Designing a nanobody against a phosphoesterase

A tyrosine on a loop, flanked by an arginine and a glutamate, is the landmark of this site on the target, a phosphoesterase. Every structure and binding outcome described here is computed rather than measured.

Target sequence: MLIGIMSDTHDNLPAIRKAVEFFNERNVDLVIHAGDYVAPFVARELKKLKAPLKGVFGNNDGERKGLYEALGIYDELIELEADGMKIAVTHGTNEVLVKALAHSRLYDVVVVGHTHRYEIQEVGRTVLVNPGEVCGYVTGVKSVALLDTRKREVQIINIDNGELLGAMSL

Starting nanobody: EVQLVESGGGLVQPGRSLTLSCAASGFTVSNKMMGWYRQAPGKQRELVAAIDRRKPIYADSVKGRFTISRDNAKNSIYLQMNSLRPEDTALYYCARGAITQGDSGTVWGQGTQVTVSS

Here is the predicted structure of the unmutated complex.
Amino acid sequence: MLIGIMSDTHDNLPAIRKAVEFFNERNVDLVIHAGDYVAPFVARELKKLKAPLKGVFGNNDGERKGLYEALGIYDELIELEADGMKIAVTHGTNEVLVKALAHSRLYDVVVVGHTHRYEIQEVGRTVLVNPGEVCGYVTGVKSVALLDTRKREVQIINIDNGELLGAMSL
Amino acid sequence: EVQLVESGGGLVQPGRSLTLSCAASGFTVSNKMMGWYRQAPGKQRELVAAIDRRKPIYADSVKGRFTISRDNAKNSIYLQMNSLRPEDTALYYCARGAITQGDSGTVWGQGTQVTVSS
């Protein structure tokens, strides 16, 4: 299963469109959004994804009813399993929660956002993945992640030029 | 003191090969996350190849042409660069550390220049 991972889109519709086109071109099987959409109107671009979207709320997501109705987002923490890989997703506003999830030994991957900075870090048996920001407002770099559950590898990709920014084997 | 020292850069004609070396001191490279990055003029630094405890990973632009390797006895990593192209012209860096945006938590070498031109 090839999973697209994005976060911190912050209403940047042109950047969201690029991320959607990138994931569709790569034929990902699922997209995870780790929060900070922010407004429900971003759904008009996100609904162009060929793959299902799953996600969590971030700290700037104030229109939660609208996000639920438009995109089915309902919680601040979700869990999923793909090819035996256990994945937790949370935005990362609560650093204690992130540490607890990463050290719990329950997950192979913990997906976060919030910091706008991409990161791949080993924490015991768990890999912490932050795809960075789609919006580019904080760092100037627009990025997403690709998680391949069969090859067991994760990549961070610049969506403006397709360049590889980081990668790790799981 | 942790240090990474790159060597093997230079001026080379298109289609030729170079081997970059990175000698580490102050730590052992075995089982460490190690990588080669490059930065062309006016561009952001990009990951070229990475090696950790499993298999190497390559940027799409260099797959099939470049090979990263590790020699634990020499405490070194290498980048074999074959079929070089002008677009491979860049300052090449050896790195150790977490993959994080903005250098935080990463130890960098000084870099070695590779120039591919007629």
């Amino acid at each position: 299963m090839l999973i697209g991972i994005m976060s911190d889109t912050h209403d940047n519709l042109p950047a969201i469109r690029k991320a959607v086109e990138f994931f569709n071109e790569r034929n990902v099987d699922l997209v995870i959004h780790a929060g900070d959409y922010v407004a429900p109107f971003v759904a008009r671009e996100l609904k162009k994804l060929k793959a299902p979207l799953k996600g969590v709320f971030g700290n700037n997501d104030g229109e939660r009813k609208g996000l639920y109705e438009a995109l089915g987002i309902y919680d601040e923490l979700i869990e999923l399993e793909a090819d035996g890989m256990k994945i937790a997703v949370t935005h990362g506003t609560n650093e204690v929660l992130v540490k607890a999830l990463a050290h719990s030994r329950l997950y192979d991957v913990v997906v976060v956002g919030h910091t706008h900075r991409y990161e791949i870090q080993e924490v015991g048996r768990t890999v912490l993945v932050n795809p960075g920001e789609v919006c580019g407002y904080v760092t100037g770099v627009k990025s997403v992640a690709l998680l391949d559950t069969r090859k067991r590898e994760v990549q961070i990709i610049n969506i403006d030029n397709g360049e590889l920014l980081g990668a790790m084997s799981l | 003191e942790v240090q990474l020292v790159e060597s093997g850069g230079g001026l080379v004609q298109p289609g030729r090969s170079l081997t970059l070396s990175c000698a580490a001191s102050g730590f052992t490279v075995s089982n460490k996350m190690m990588g080669w990055y490059r930065q062309a003029p006016g561009k952001q630094r990009e990951l070229v190849a990475a090696i950790d405890r499993r298999k190497p990973i390559y940027a799409d632009s260099v797959k099939g042409r470049f090979t990263i390797s590790r020699d634990n006895a020499k405490n070194s990593i290498y980048l074999q660069m074959n079929s070089l192209r002008p677009e491979d012209t860049a300052l090449y860096y050896c790195a150790r550390g977490a993959i994080t945006q903005g250098d935080s938590g990463t130890v960098w070498g000084q870099g070695t220049q590779v120039t591919v031109s007629s």

Residues are numbered sequentially along each chain, not by an antibody scheme. Each variant mutates the working design, the best nanobody so far.

Variant 1. I99→V/G105→K changes CDR3 of the starting design, which has no reliably modelled pose. How does the variant compare with it? Prediction: it binds better, and both mutations are kept. V99 rests against target Y118, I120 and G166 and forms a backbone hydrogen bond with I120, while K105 finds no lasting partner. This pairing may anchor CDR3, though neither mutation can be credited alone.

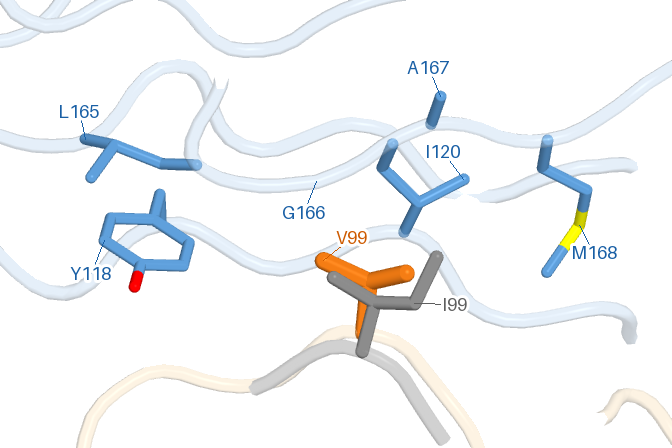
I99→V beside target Y118, I120 and G166, with the old side chain gray, the new one orange and target residues blue. Only one of the repeated predictions is pictured each time, with dashes for its possible hydrogen bonds; the text follows the consensus of the predictions, so the two can differ.

Variant 2. In CDR2, D52 grazes target M168 and S169, while R54 forms a salt bridge with target E122 and hydrogen bonds to the S169 and L170 backbone. Is D52→G/R54→Y an improvement or a regression? Prediction: a regression, with no dependable pose. Losing the charge pair or loosening the loop with glycine could be responsible.

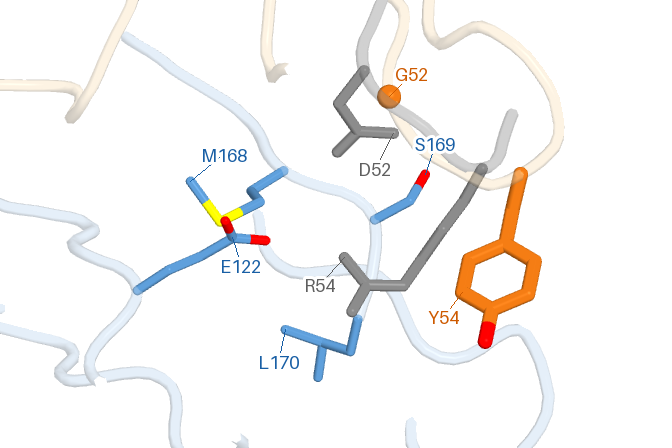
D52→G/R54→Y with target E122, M168, S169 and L170.

Variant 3. I57 in CDR2 lies against target A167, M168 and S169. Q101 in CDR3 contacts target R117, Y118 and T139, hydrogen bonding to the last two. Is I57→L/Q101→L an upgrade or a downgrade? Prediction: a large downgrade, leaving the pose uncertain. Leucine lacks glutamine's amide and branches differently from isoleucine, so either patch may suffer.

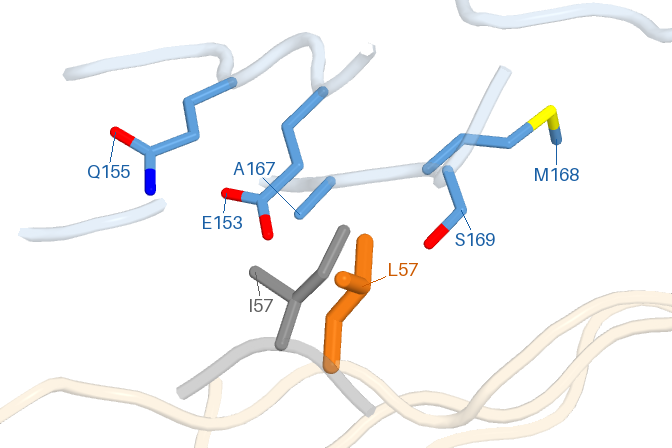
I57→L with target E153, A167, M168 and S169.

Variant 4. In CDR2, A50 brushes target A167, and R54 holds target E122, S169 and L170. Following A50→L/R54→Y, how does the binder compare with the working design? Prediction: it binds worse, with no clear placement. Both variants carrying Y54 fare poorly, which casts suspicion on it, although leucine may also crowd position 50.

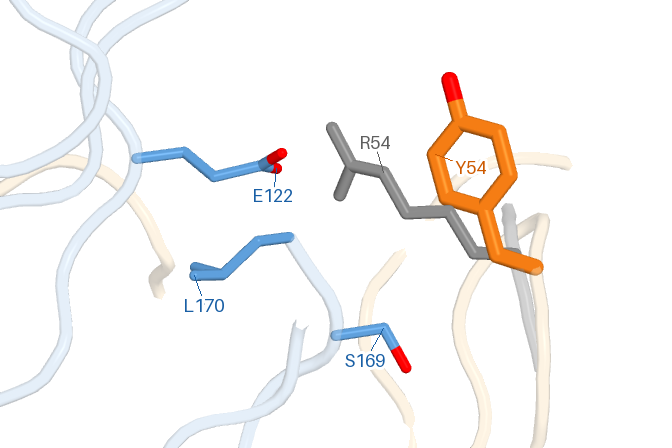
R54→Y laid onto the earlier design's pose, with target E122, S169 and L170.

Variant 5. M33 in CDR1 lightly touches target A167 and M168. Is M33→N an improvement or a regression? Prediction: an improvement, and it is carried forward. N33 only skims target M168, but D52 gains a hydrogen bond to target S169, and K105 gains a salt bridge with target E119 and a hydrogen bond to Q121. R54 loses its bridge to target E122, and R54 and K55 lose hydrogen bonds to target S169. The smaller residue may let the binder settle differently.

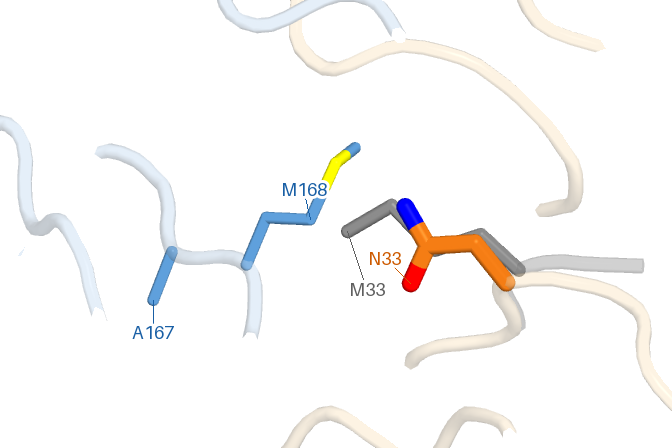
M33→N with target A167 and M168.

Variant 6. Y58 in CDR2 just reaches target L164. Is Y58→A an upgrade or a downgrade? Prediction: a downgrade. A58 has no stable contact, although K55 gains a salt bridge with target E153 and a hydrogen bond to the target K151 backbone. The contacts explain little; perhaps the ring supports the binder's own structure.

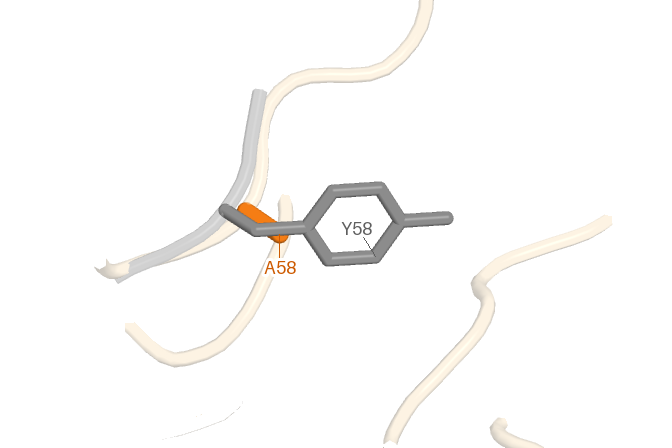
Y58→A, with no target residue near enough to draw.

Variant 7. K55 in CDR2 grazes target E153 and S169, and T100 in CDR3 leans on target E119. After K55→G/T100→S, how does the binder compare? Prediction: it binds better and becomes the working design. G55 makes no consistent contact, and S100 only brushes target Y118. Contacts do not account for the gain, though glycine might ease the CDR2 turn.

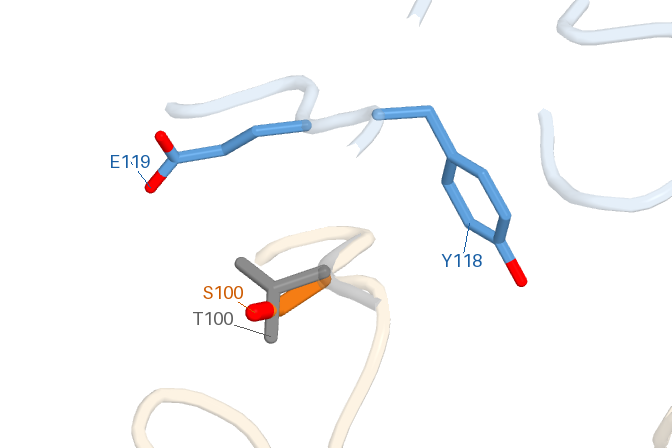
T100→S with target Y118 and E119.

Variant 8. N33 in CDR1 sits at the edge of target A167 and M168. Is N33→D an improvement or a regression? Prediction: a regression. D33 puts a negative charge near target E122, and R54 shifts from target R152 to L170. Since aspartate and asparagine are similar in size, repulsion is the likely cause.

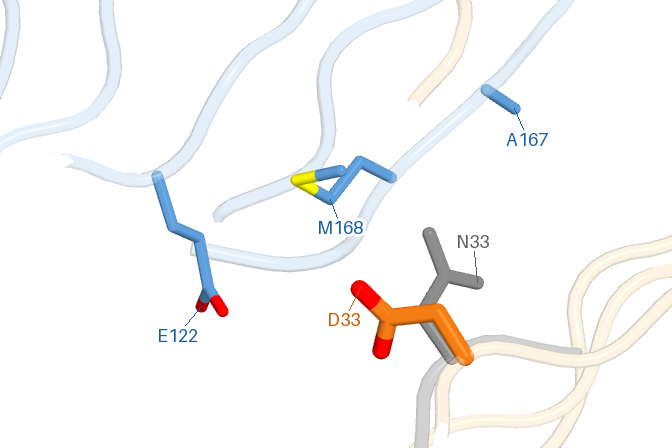
N33→D with target E122, A167 and M168.

Variant 9. R53 in CDR2 forms a salt bridge with target E122 and a hydrogen bond to the L170 backbone. Is R53→Y an upgrade or a downgrade? Prediction: a large downgrade. Y53 has no lasting hold on the target, and new packing of R54 against target L170 does not compensate. The acidic E122 appears to want a positive partner.

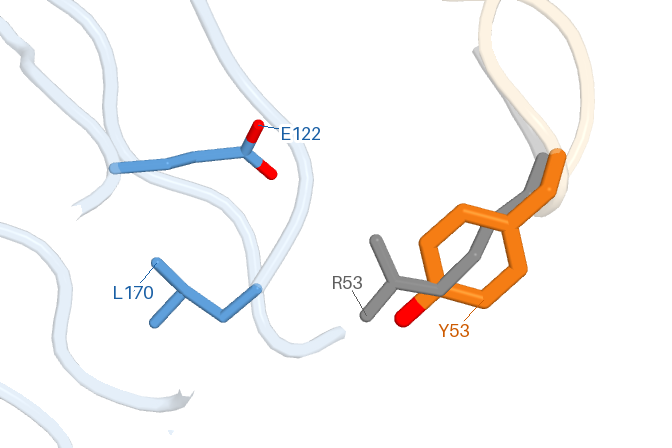
R53→Y with target E122 and L170.

Variant 10. Q101 in CDR3 lies along target R117, Y118 and T139, its side chain hydrogen bonding to T139 and the Y118 backbone. Following Q101→I, how does the binder compare? Prediction: it binds worse. I101 keeps the packing and the backbone pairing with target Y118, and even reaches V141, but both side-chain hydrogen bonds vanish. R54 also leaves target R152. Extra nonpolar contact apparently cannot replace the amide.

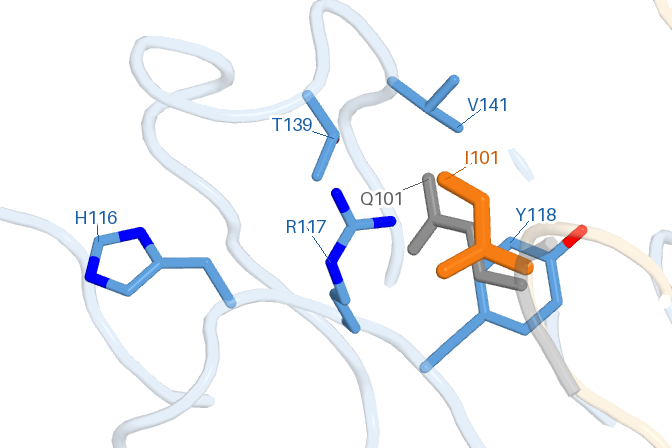
Q101→I with target R117, Y118, T139 and V141.

Variant 11. A59 in CDR2 nestles against target L164. Is A59→M an improvement or a regression? Prediction: a large regression. M59 hardly meets that leucine, framework K43 loses its salt bridge with target E163, and K105 loses its hydrogen bond to target Q121. The longer side chain probably pries the surfaces apart.

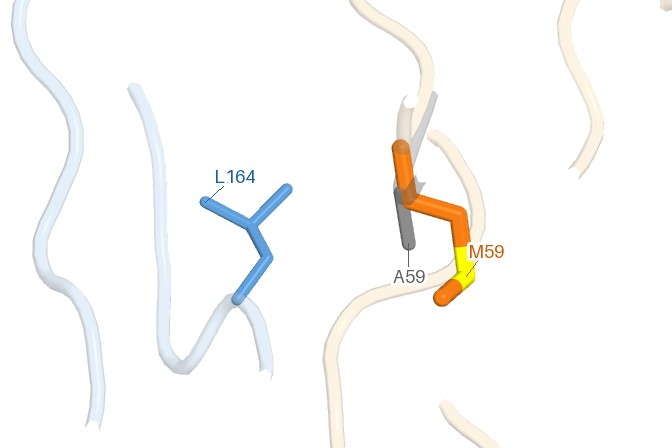
A59→M with target L164.

Variant 12. P56 in CDR2 has no regular contact with the target. Is P56→I an upgrade or a downgrade? Prediction: an upgrade, and it is kept. I56 grazes target S169, R54 moves from target R152 to L170, and Q44 leaves target V141. With so little direct contact, the benefit may come from lifting proline's constraint on the loop.

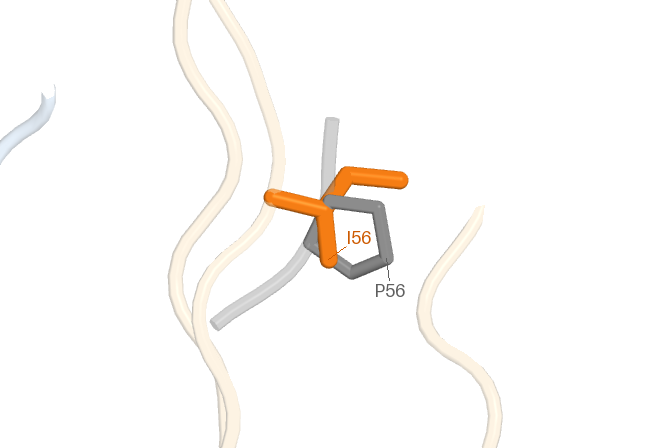
P56→I, with no target residue within drawing range.

Variant 13. G55 in CDR2 skims target S169, and V99 in CDR3 sits on target Y118, I120 and G166. With G55→K/V99→I restoring two starting residues, how does the binder compare? Prediction: it binds worse. I99 makes the same contacts as valine. K55 gains a salt bridge with target E153 and a hydrogen bond to the K151 backbone, and Q44 regains target V141, while D52 loses its packing against target S169. Lysine may pull CDR2 out of position, but the two effects cannot be separated.

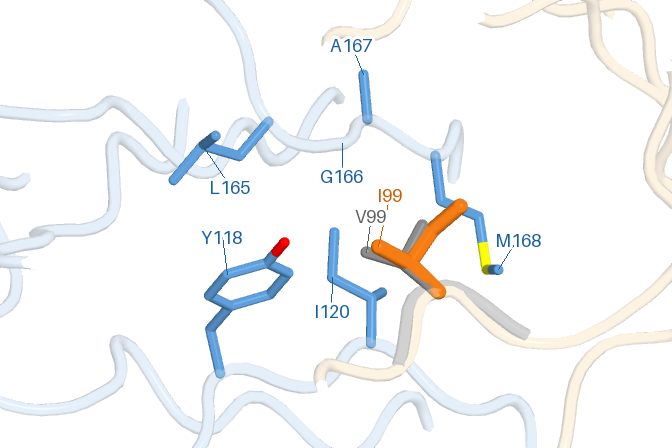
V99→I with target Y118, I120 and G166.

Variant 14. A98 in CDR3 rests on target Q121. Is A98→S an improvement or a regression? Prediction: neither; it performs on par, and alanine stays. S98 lightly touches target I120 and Q121, and R54 gains a hydrogen bond to the target S169 backbone. Either small side chain seems to fit.

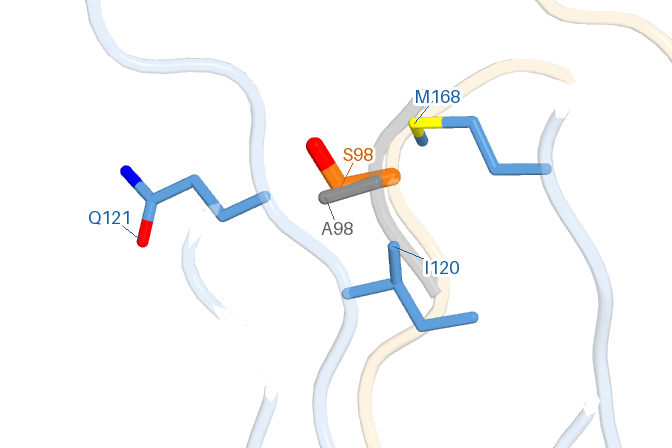
A98→S with target I120, Q121 and M168.

Variant 15. D52 in CDR2 contacts target S169, hydrogen bonding to its backbone and side chain. Is D52→N an upgrade or a downgrade? Prediction: an upgrade, and it is adopted. N52 keeps only the bond to the backbone. N33 now presses against target M168 and R54 bonds to the target S169 backbone, while R53 loses its bridge to target E122. Removing a negative charge may help near this acidic part of the target.

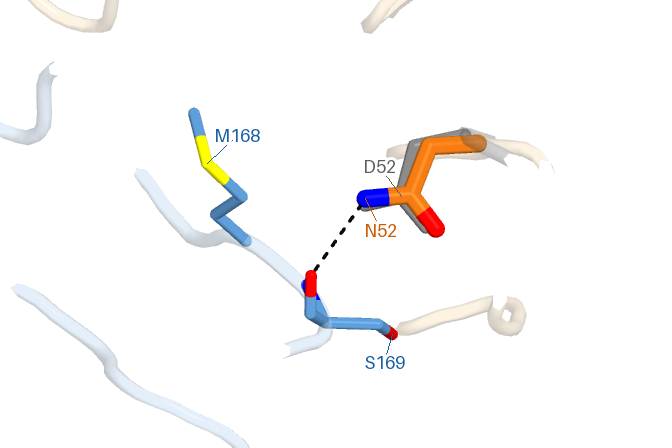
D52→N with target M168 and S169.

Variant 16. R54 in CDR2 now pairs with target E122, bonds to the S169 backbone and lies against S169 and L170. Following R54→P, how does the binder compare? Prediction: it binds worse. P54 retains the packing but neither polar interaction, suggesting that arginine's charged tip matters. Proline may also restrict the loop.

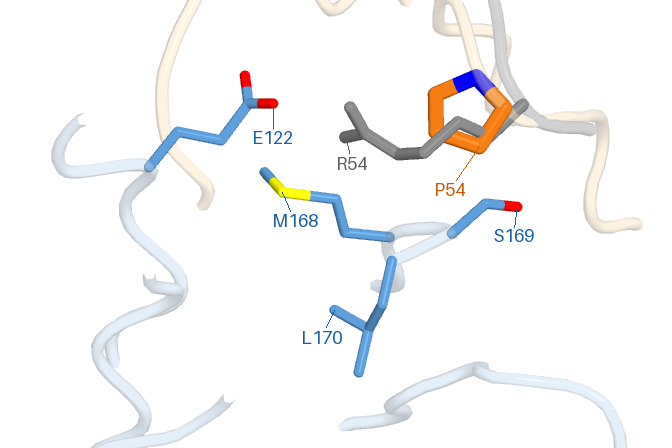
R54→P with target E122, S169 and L170.

The best design is variant 15, predicted to bind far better than the start. It carries M33→N/D52→N/K55→G/P56→I/I99→V/T100→S/G105→K.

Final nanobody: EVQLVESGGGLVQPGRSLTLSCAASGFTVSNKNMGWYRQAPGKQRELVAAINRRGIIYADSVKGRFTISRDNAKNSIYLQMNSLRPEDTALYYCARGAVSQGDSKTVWGQGTQVTVSS

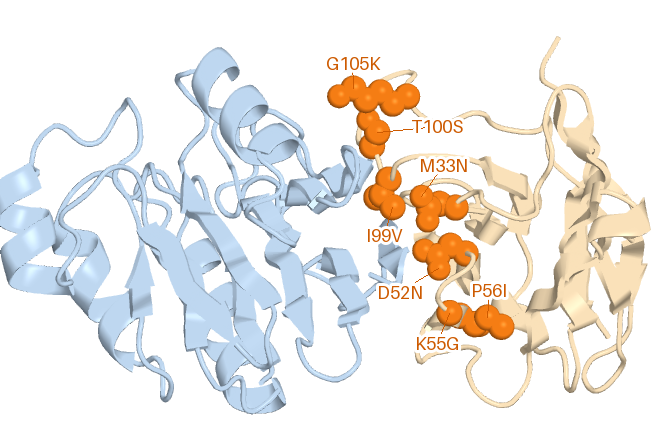
The final complex, with the target pale blue, the binder pale orange and side chains that differ from the start as orange spheres.

The predictions favor a binder that grips two stretches of this target. Along target R117 to Q121, they favor CDR3 backbone pairing through V99 and Q101, a glutamine amide at 101, a small residue at 98, and K105 opposite target E119.

Along target E163 to L170, they favor nonpolar packing from I57 and a small A59, neutral amides at 33 and 52, and arginines at 53 and 54, where either can reach target E122. G55 and I56 probably help by shaping CDR2. The framework takes part too, with K43 bridging to target E163 and L47 pairing its backbone with target L164, though neither is varied here.

The predictions disfavor negative charge at binder position 33, bulk at 59, trimming Y58 to alanine, and trading the polar tips of R53, R54 or Q101 for aromatic or nonpolar side chains.